Client: The target is a cyanobacterial L-dopachrome isomerase, or possibly one domain of it: MPLIKLQTPLKPEPAAVEALLKSLSAALAKQVGKLEAYVMTAFEGGIPMTFAGSGDPCCYVEIKIDTPTA

The starting binder is a nanobody: QVQLQESGGGLVQAGGSLTLSCAVSGLTGVLLVAGWFRQAPGKEREFVAAIAWFFGNTYYTDSVKGRFTISRDNAKNTVFLQMNSLKPEDTAVYYCAAITTRRGIRVLDKRSYNYWGQGTQVTVSS

Where do they meet?

Consultant: All structures and binding effects here are computed, not observed. Numbering is sequential, with no antibody scheme. The binder's CDR1 and CDR2 loops lie against a target helix, around Ala16 to Leu24, and the loop preceding it. CDR3 runs alongside target Pro57 to Val61, pairing backbone to backbone. The starting binder is our first working design.

Client: What is your verdict on the binder substitution arginine 102 to isoleucine: help, hindrance or neither?

Consultant: Neither, by prediction, so the working design stays. This CDR3 arginine only grazes target Val61, whereas isoleucine meets Leu6, Leu24 and Glu62. However, binder Arg103 and Val107 lose their backbone hydrogen bonds and Leu108 loses target Asp56, which may cancel the gain.

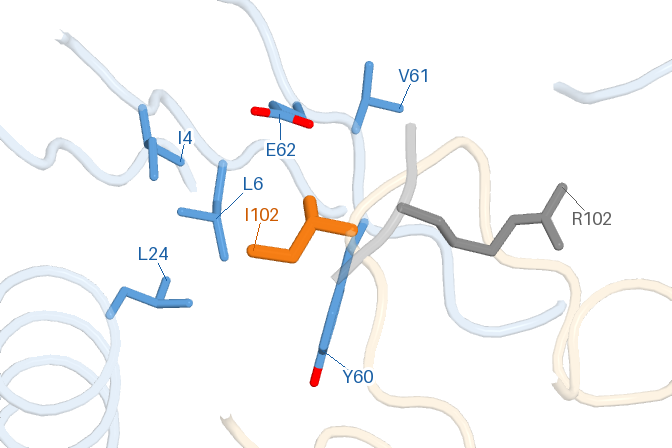
Arginine 102 to isoleucine near target Leu6, Leu24 and Glu62, with the old side chain gray, the new orange and target residues blue. Only one of the repeated predictions is pictured each time, with dashes for its possible hydrogen bonds; a bond that most other predictions lack is treated as absent in the text.

Client: What would you expect from phenylalanine 55 to tyrosine with arginine 106 to phenylalanine?

Consultant: Expect much weaker binding, with no dependable pose. In CDR2, Phe55 nestles among target Pro12, Ala16, Val17, Leu20 and Phe43, while CDR3's Arg106 rests on target Phe51. A hydroxyl may suit that nonpolar pocket poorly, but either substitution could be responsible.

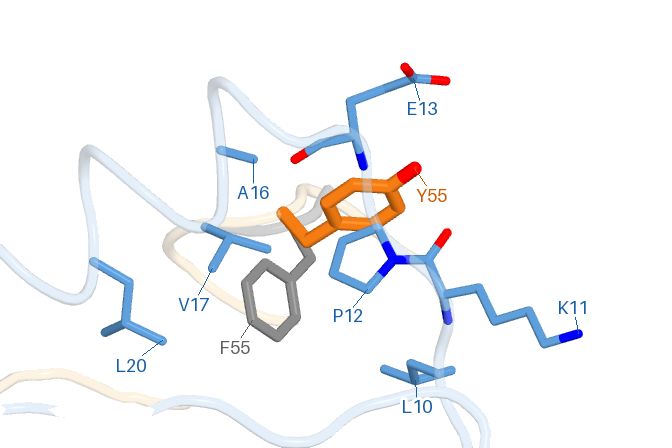
Phenylalanine 55 to tyrosine, overlaid on the earlier pose, near target Pro12, Val17 and Leu20.

Client: Summarise the consequence of phenylalanine 55 to leucine alone.

Consultant: Reduced predicted binding, and an uncertain pose. Leucine is still hydrophobic, so the pocket seems to need the ring's size and flat shape too.

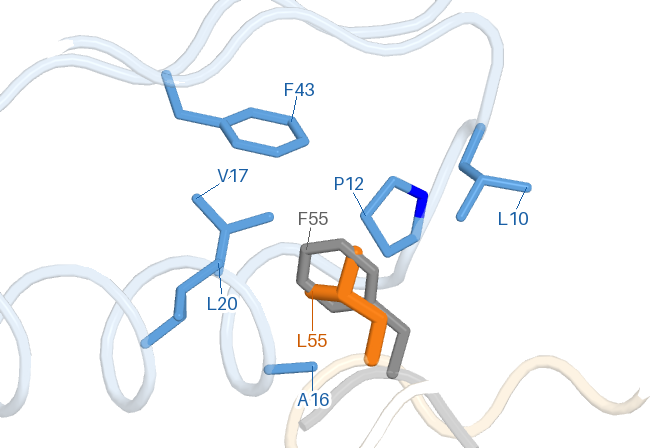
Phenylalanine 55 to leucine among target Pro12, Val17, Leu20 and Phe43.

Client: Is phenylalanine 55 to histidine with tyrosine 59 to phenylalanine worse than the working design?

Consultant: Yes, far worse in prediction, and it cannot be placed reliably. Histidine brings a smaller, polar ring to the pocket, while CDR2's Tyr59, which lies on target Pro57, loses its hydroxyl. Their effects cannot be separated.

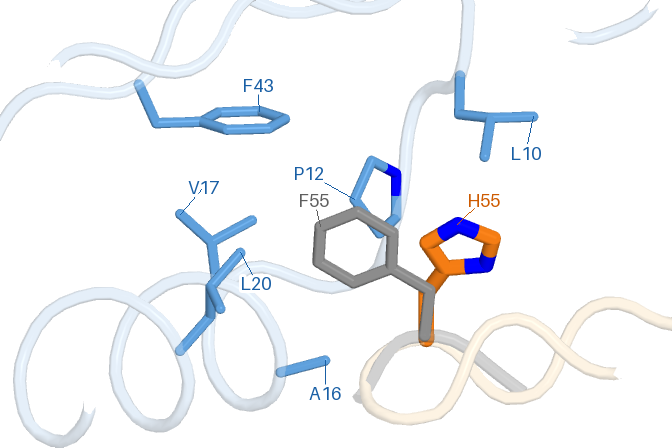
Phenylalanine 55 to histidine, overlaid on the earlier pose, near target Pro12, Leu20 and Phe43.

Client: Your verdict on arginine 102 to glycine with arginine 103 to glycine?

Consultant: A predicted hindrance. Position 102 trades a faint touch on target Val61 for one on Ile63. Position 103 loses its backbone hydrogen bond to Val61 and only skims that residue and Tyr60. Consecutive glycines may leave CDR3 too flexible to pair well.

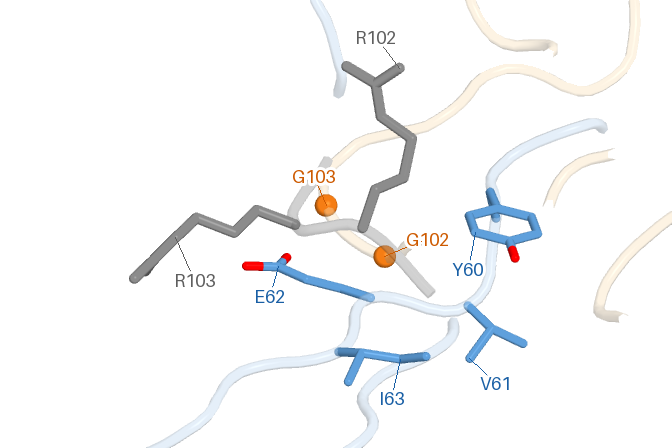
Arginines 102 and 103 to glycine beside target Tyr60, Val61 and Ile63.

Client: What would you expect from phenylalanine 55 to tryptophan?

Consultant: Expect far weaker binding, with no trustworthy pose. The double ring is probably too bulky for the pocket, so being aromatic appears insufficient.

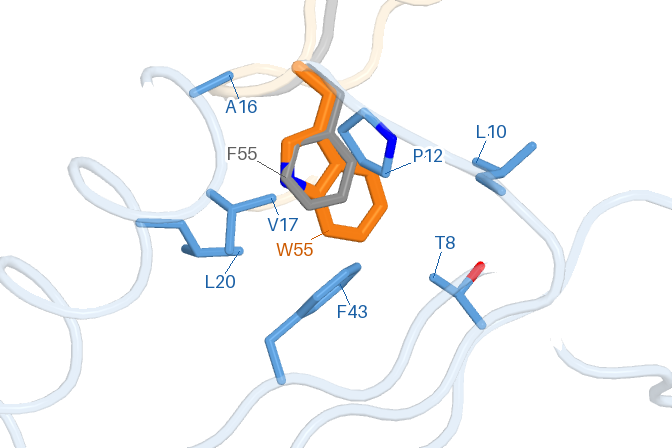
Phenylalanine 55 to tryptophan near target Leu10, Pro12, Leu20 and Phe43.

Client: Summarise phenylalanine 55 to isoleucine with arginine 102 to phenylalanine.

Consultant: Greatly reduced predicted binding, without a settled pose. Isoleucine removes the pocket's ring, and a new ring at 102 does not compensate. The leucine result makes position 55 a suspect, though 102 may contribute.

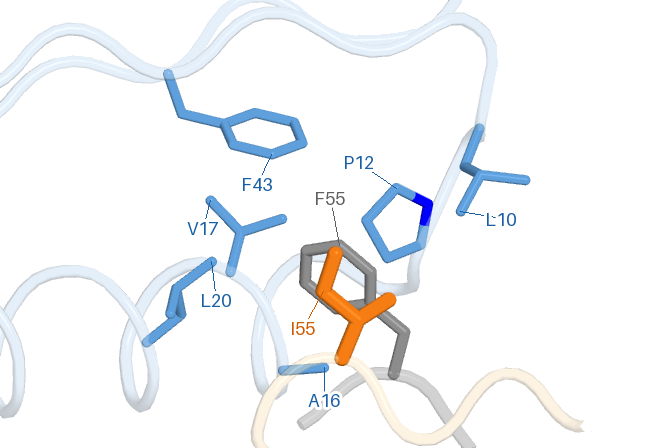
Phenylalanine 55 to isoleucine among target Pro12, Val17, Leu20 and Phe43.

Client: Is phenylalanine 54 to leucine with leucine 108 to phenylalanine better or worse?

Consultant: Far worse, by prediction, and its placement is unclear. CDR2's Phe54 covers target Ala19, Leu20 and Ser23, and CDR3's Leu108 meets target Asp56 and Pro57. Less coverage of the helix or crowding at 108 could explain it.

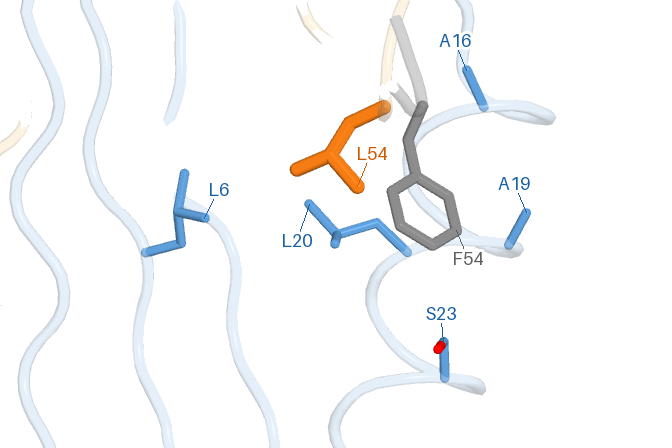
Phenylalanine 54 to leucine, overlaid on the earlier pose, near target Ala19, Leu20 and Ser23.

Client: Valine 30 to isoleucine with isoleucine 105 to valine: help, hindrance or neither?

Consultant: A hindrance in the model. Position 30, in CDR1, still touches target Ser23 and Leu24. Position 105, in CDR3, keeps its packing and backbone hydrogen bond with target Cys59. The unchanged contacts do not explain the loss.

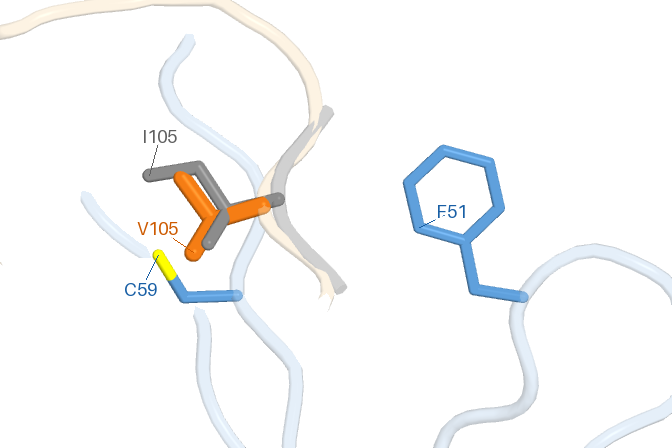
Isoleucine 105 to valine beside target Phe51 and Cys59.

Client: What would you expect from phenylalanine 55 to leucine with isoleucine 105 to leucine?

Consultant: Expect much weaker binding, and no credible pose. Leucine 55 alone gives a milder setback, so moving the side-chain branch at 105, against target Cys59, probably adds a cost.

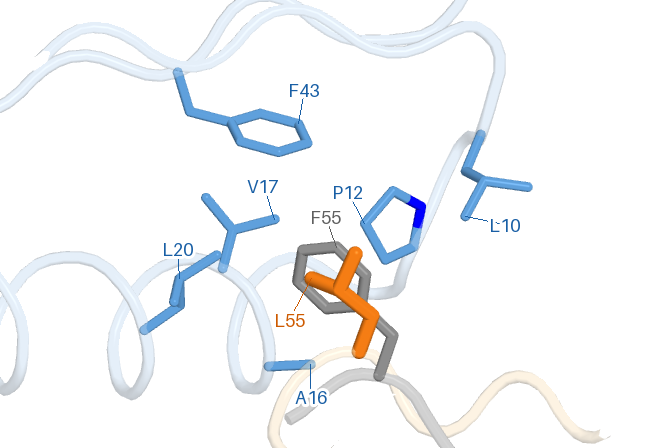
Phenylalanine 55 to leucine near target Pro12, Ala16, Leu20 and Phe43.

Client: Summarise threonine 101 to valine.

Consultant: Enhanced predicted binding, making this the working design. In CDR3, threonine only brushes target Leu24, Val61 and Ile63, whereas valine packs against target Ile4. Replacing a hydroxyl with a methyl preserves the shape and probably suits these nonpolar surroundings better.

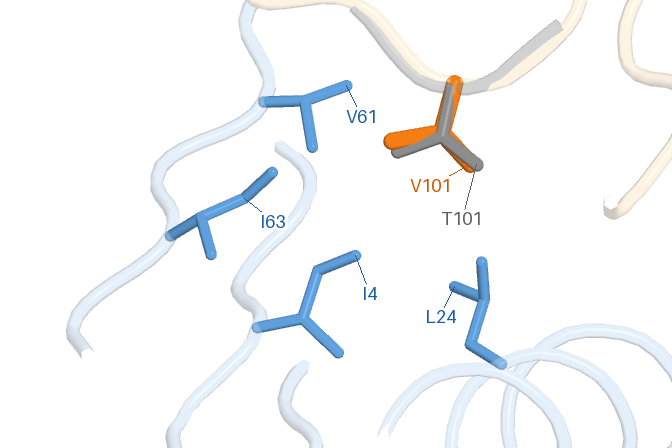
Threonine 101 to valine among target Ile4, Leu24, Val61 and Ile63.

Client: Is tyrosine 59 to lysine with valine 107 to isoleucine worse than that design?

Consultant: Yes, predicted to be far worse. Both positions still touch target Pro57, and 107 retains its backbone hydrogen bond there, so the contacts offer no explanation. Aromatic rings often stack well on proline, which lysine cannot imitate, but isoleucine's extra bulk could also matter.

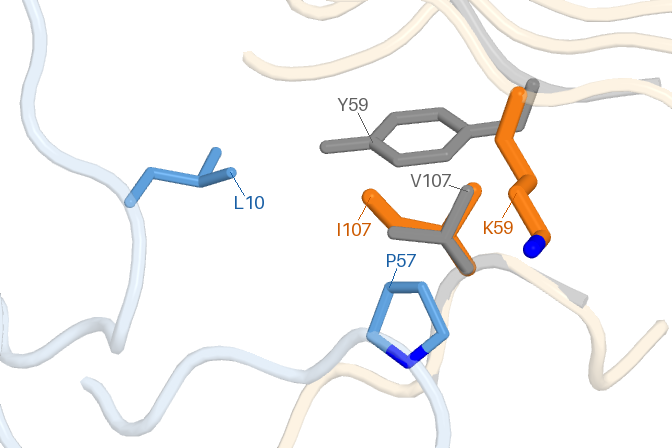
Valine 107 to isoleucine and tyrosine 59 to lysine near target Leu10 and Pro57.

Client: Your verdict on phenylalanine 55 to valine with asparagine 57 to aspartate?

Consultant: A large predicted hindrance, leaving the pose unresolved. Valine probably underfills the pocket, and aspartate puts a charge where CDR2's Asn57 touches the nonpolar target Leu10. Either could be costly.

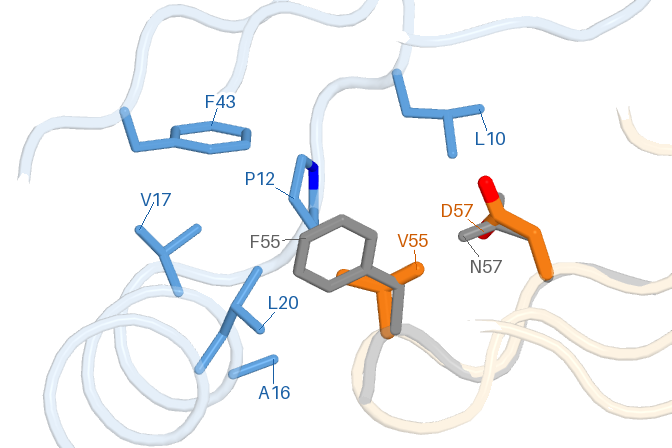
Phenylalanine 55 to valine and asparagine 57 to aspartate, overlaid on the earlier pose, near target Leu10, Pro12 and Phe43.

Client: What would you expect from valine 30 to threonine with arginine 106 to glutamine?

Consultant: Expect roughly unchanged binding, so neither is kept. Thr30 still meets target Leu24 and now hydrogen-bonds to Ser23's side chain and backbone. Gln106 stays on target Phe51 and bonds to its backbone, while binder Arg103 gains a bond to target Tyr60. These may merely replace hydrogen bonds to water.

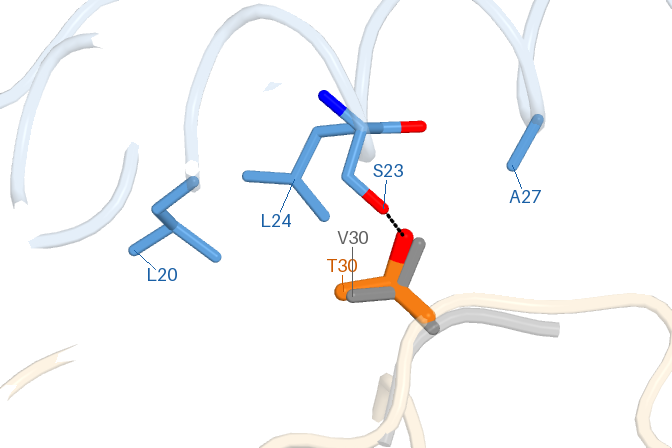
Valine 30 to threonine beside target Ser23 and Leu24.

Client: Summarise phenylalanine 54 to tyrosine with asparagine 57 to phenylalanine.

Consultant: Enhanced binding is predicted, and both join Val101 in the working design. Tyr54 preserves the ring's contacts with target Ala19, Leu20 and Ser23 and adds a hydrogen bond to Ser23. Phe57 extends beyond target Leu10 to Lys11 and Pro12, covering more of that loop. Both look useful, but neither is tested alone.

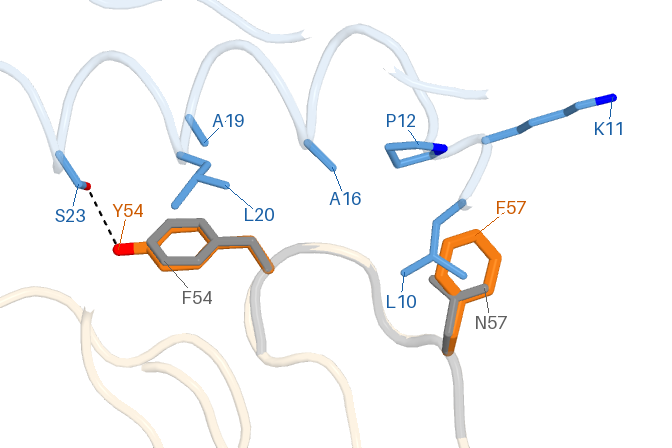
Phenylalanine 54 to tyrosine and asparagine 57 to phenylalanine near target Leu10, Lys11, Pro12 and Ser23.

Client: Is tyrosine 59 to isoleucine with isoleucine 105 to threonine better or worse?

Consultant: Far worse in prediction, with no convincing pose. The binder loses its ring against target Pro57 and gains a smaller, polar side chain where Ile105 meets target Cys59. Both could weaken the packing.

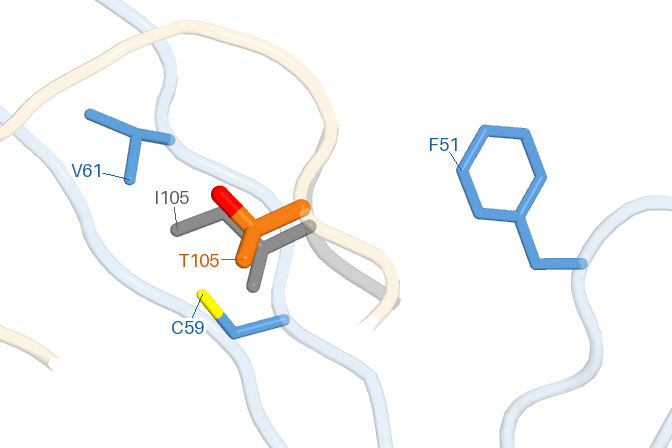
Isoleucine 105 to threonine near target Phe51, Cys59 and Val61.

Client: Your verdict on tyrosine 59 to isoleucine with arginine 106 to glycine?

Consultant: A large hindrance, as modelled, and the binder cannot be positioned with confidence. Glycine removes the side chain resting on target Phe51 and may loosen CDR3. Losing binder Tyr59 is common to this candidate and the previous one, which suggests it matters without proving it.

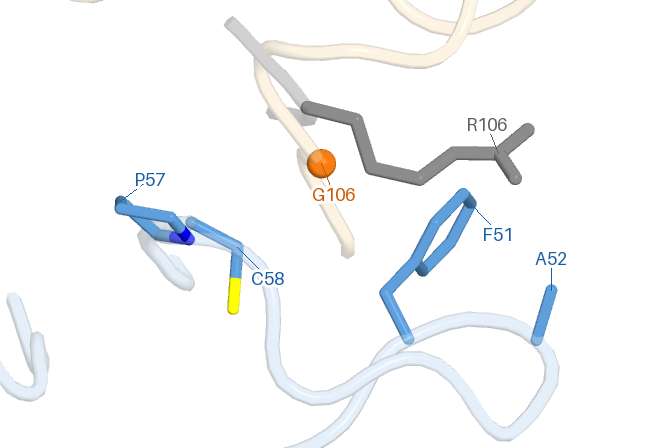
Arginine 106 to glycine near target Phe51, Pro57 and Cys58.

Client: What would you expect from glycine 104 to phenylalanine with arginine 106 to serine?

Consultant: Expect stronger binding, so both enter the working design. CDR3's Gly104 hardly reaches target Phe51 and Cys59, whereas phenylalanine settles against Phe51 and Tyr60. Ser106 maintains contact with Phe51. The new aromatic packing is a plausible cause, though the smaller serine may help too.

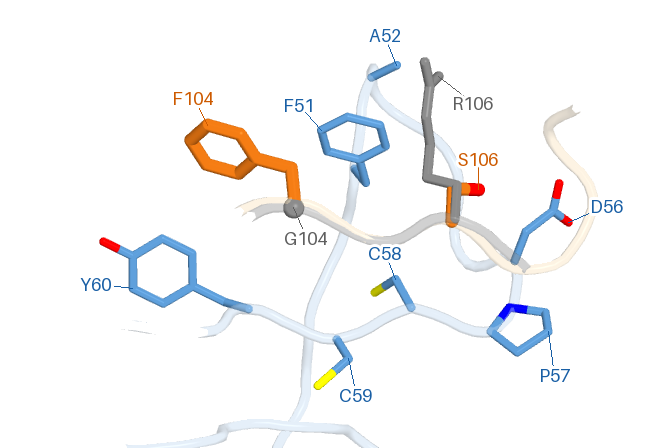
Arginine 106 to serine and glycine 104 to phenylalanine near target Phe51, Cys59 and Tyr60.

Client: Summarise phenylalanine 55 to leucine with isoleucine 105 to leucine on this working design.

Consultant: Greatly reduced predicted binding, so it is not kept. This time there is a pose: Leu55 touches target Pro12, Ala16, Leu20 and Phe43 but misses Val17, consistent with an underfilled pocket. Leu105 retains its packing and backbone bond with target Cys59, so any cost there is not apparent from the contacts.

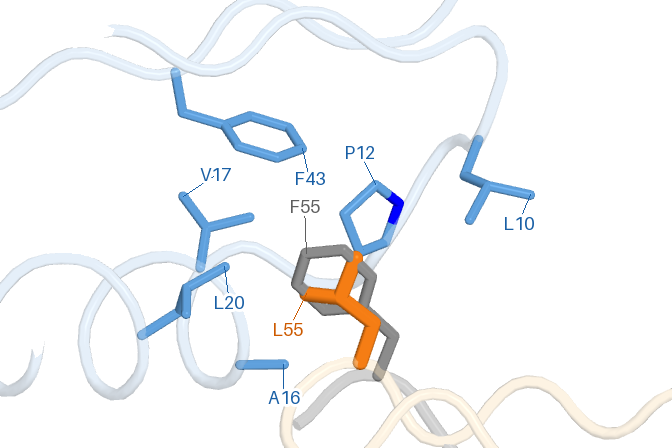
Phenylalanine 55 to leucine among target Pro12, Ala16, Val17, Leu20 and Phe43.

Client: Which design is best overall?

Consultant: The one carrying Tyr54, Phe57, Val101, Phe104 and Ser106. Its predicted binding is far better than the starting binder's, with moderate confidence in the modelled interface. Its sequence is: QVQLQESGGGLVQAGGSLTLSCAVSGLTGVLLVAGWFRQAPGKEREFVAAIAWYFGFTYYTDSVKGRFTISRDNAKNTVFLQMNSLKPEDTAVYYCAAITVRRFISVLDKRSYNYWGQGTQVTVSS

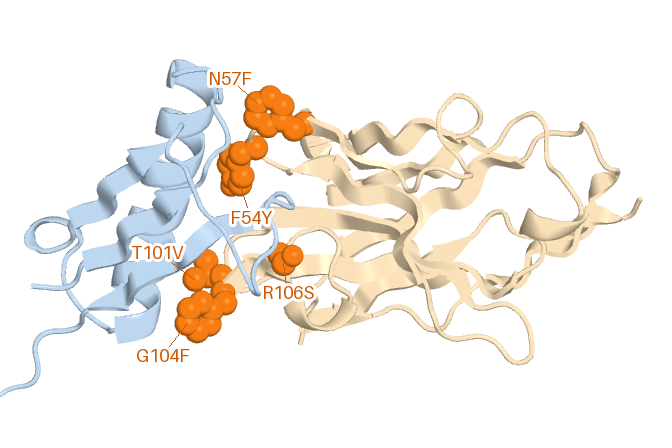
The final complex, with the target pale blue, the binder pale orange and side chains that differ from the start as orange spheres.

Client: What does this target want from a binder?

Consultant: The predictions favor phenylalanine at binder position 55, filling the pocket formed by target Pro12, Ala16, Val17, Leu20 and Phe43. Every candidate replacing it fares worse, including leucine or tryptophan alone. Around it, they favor Tyr54 on the target helix, Phe57 on the preceding loop and Tyr59 against target Pro57, although that evidence comes from paired substitutions.

In CDR3, they favor preserving the backbone pairing of binder 103, 105 and 107 with target Val61, Cys59 and Pro57. Position 101 prefers nonpolar valine to threonine, Ile105 is best retained, and Phe104 with Ser106 suits the patch at target Phe51 and Tyr60.

They argue against giving up the CDR2 rings, putting consecutive glycines in CDR3, or assuming that similar hydrophobic residues are interchangeable. Extra hydrogen bonds alone need not improve predicted binding, whereas each modelled gain includes new nonpolar packing.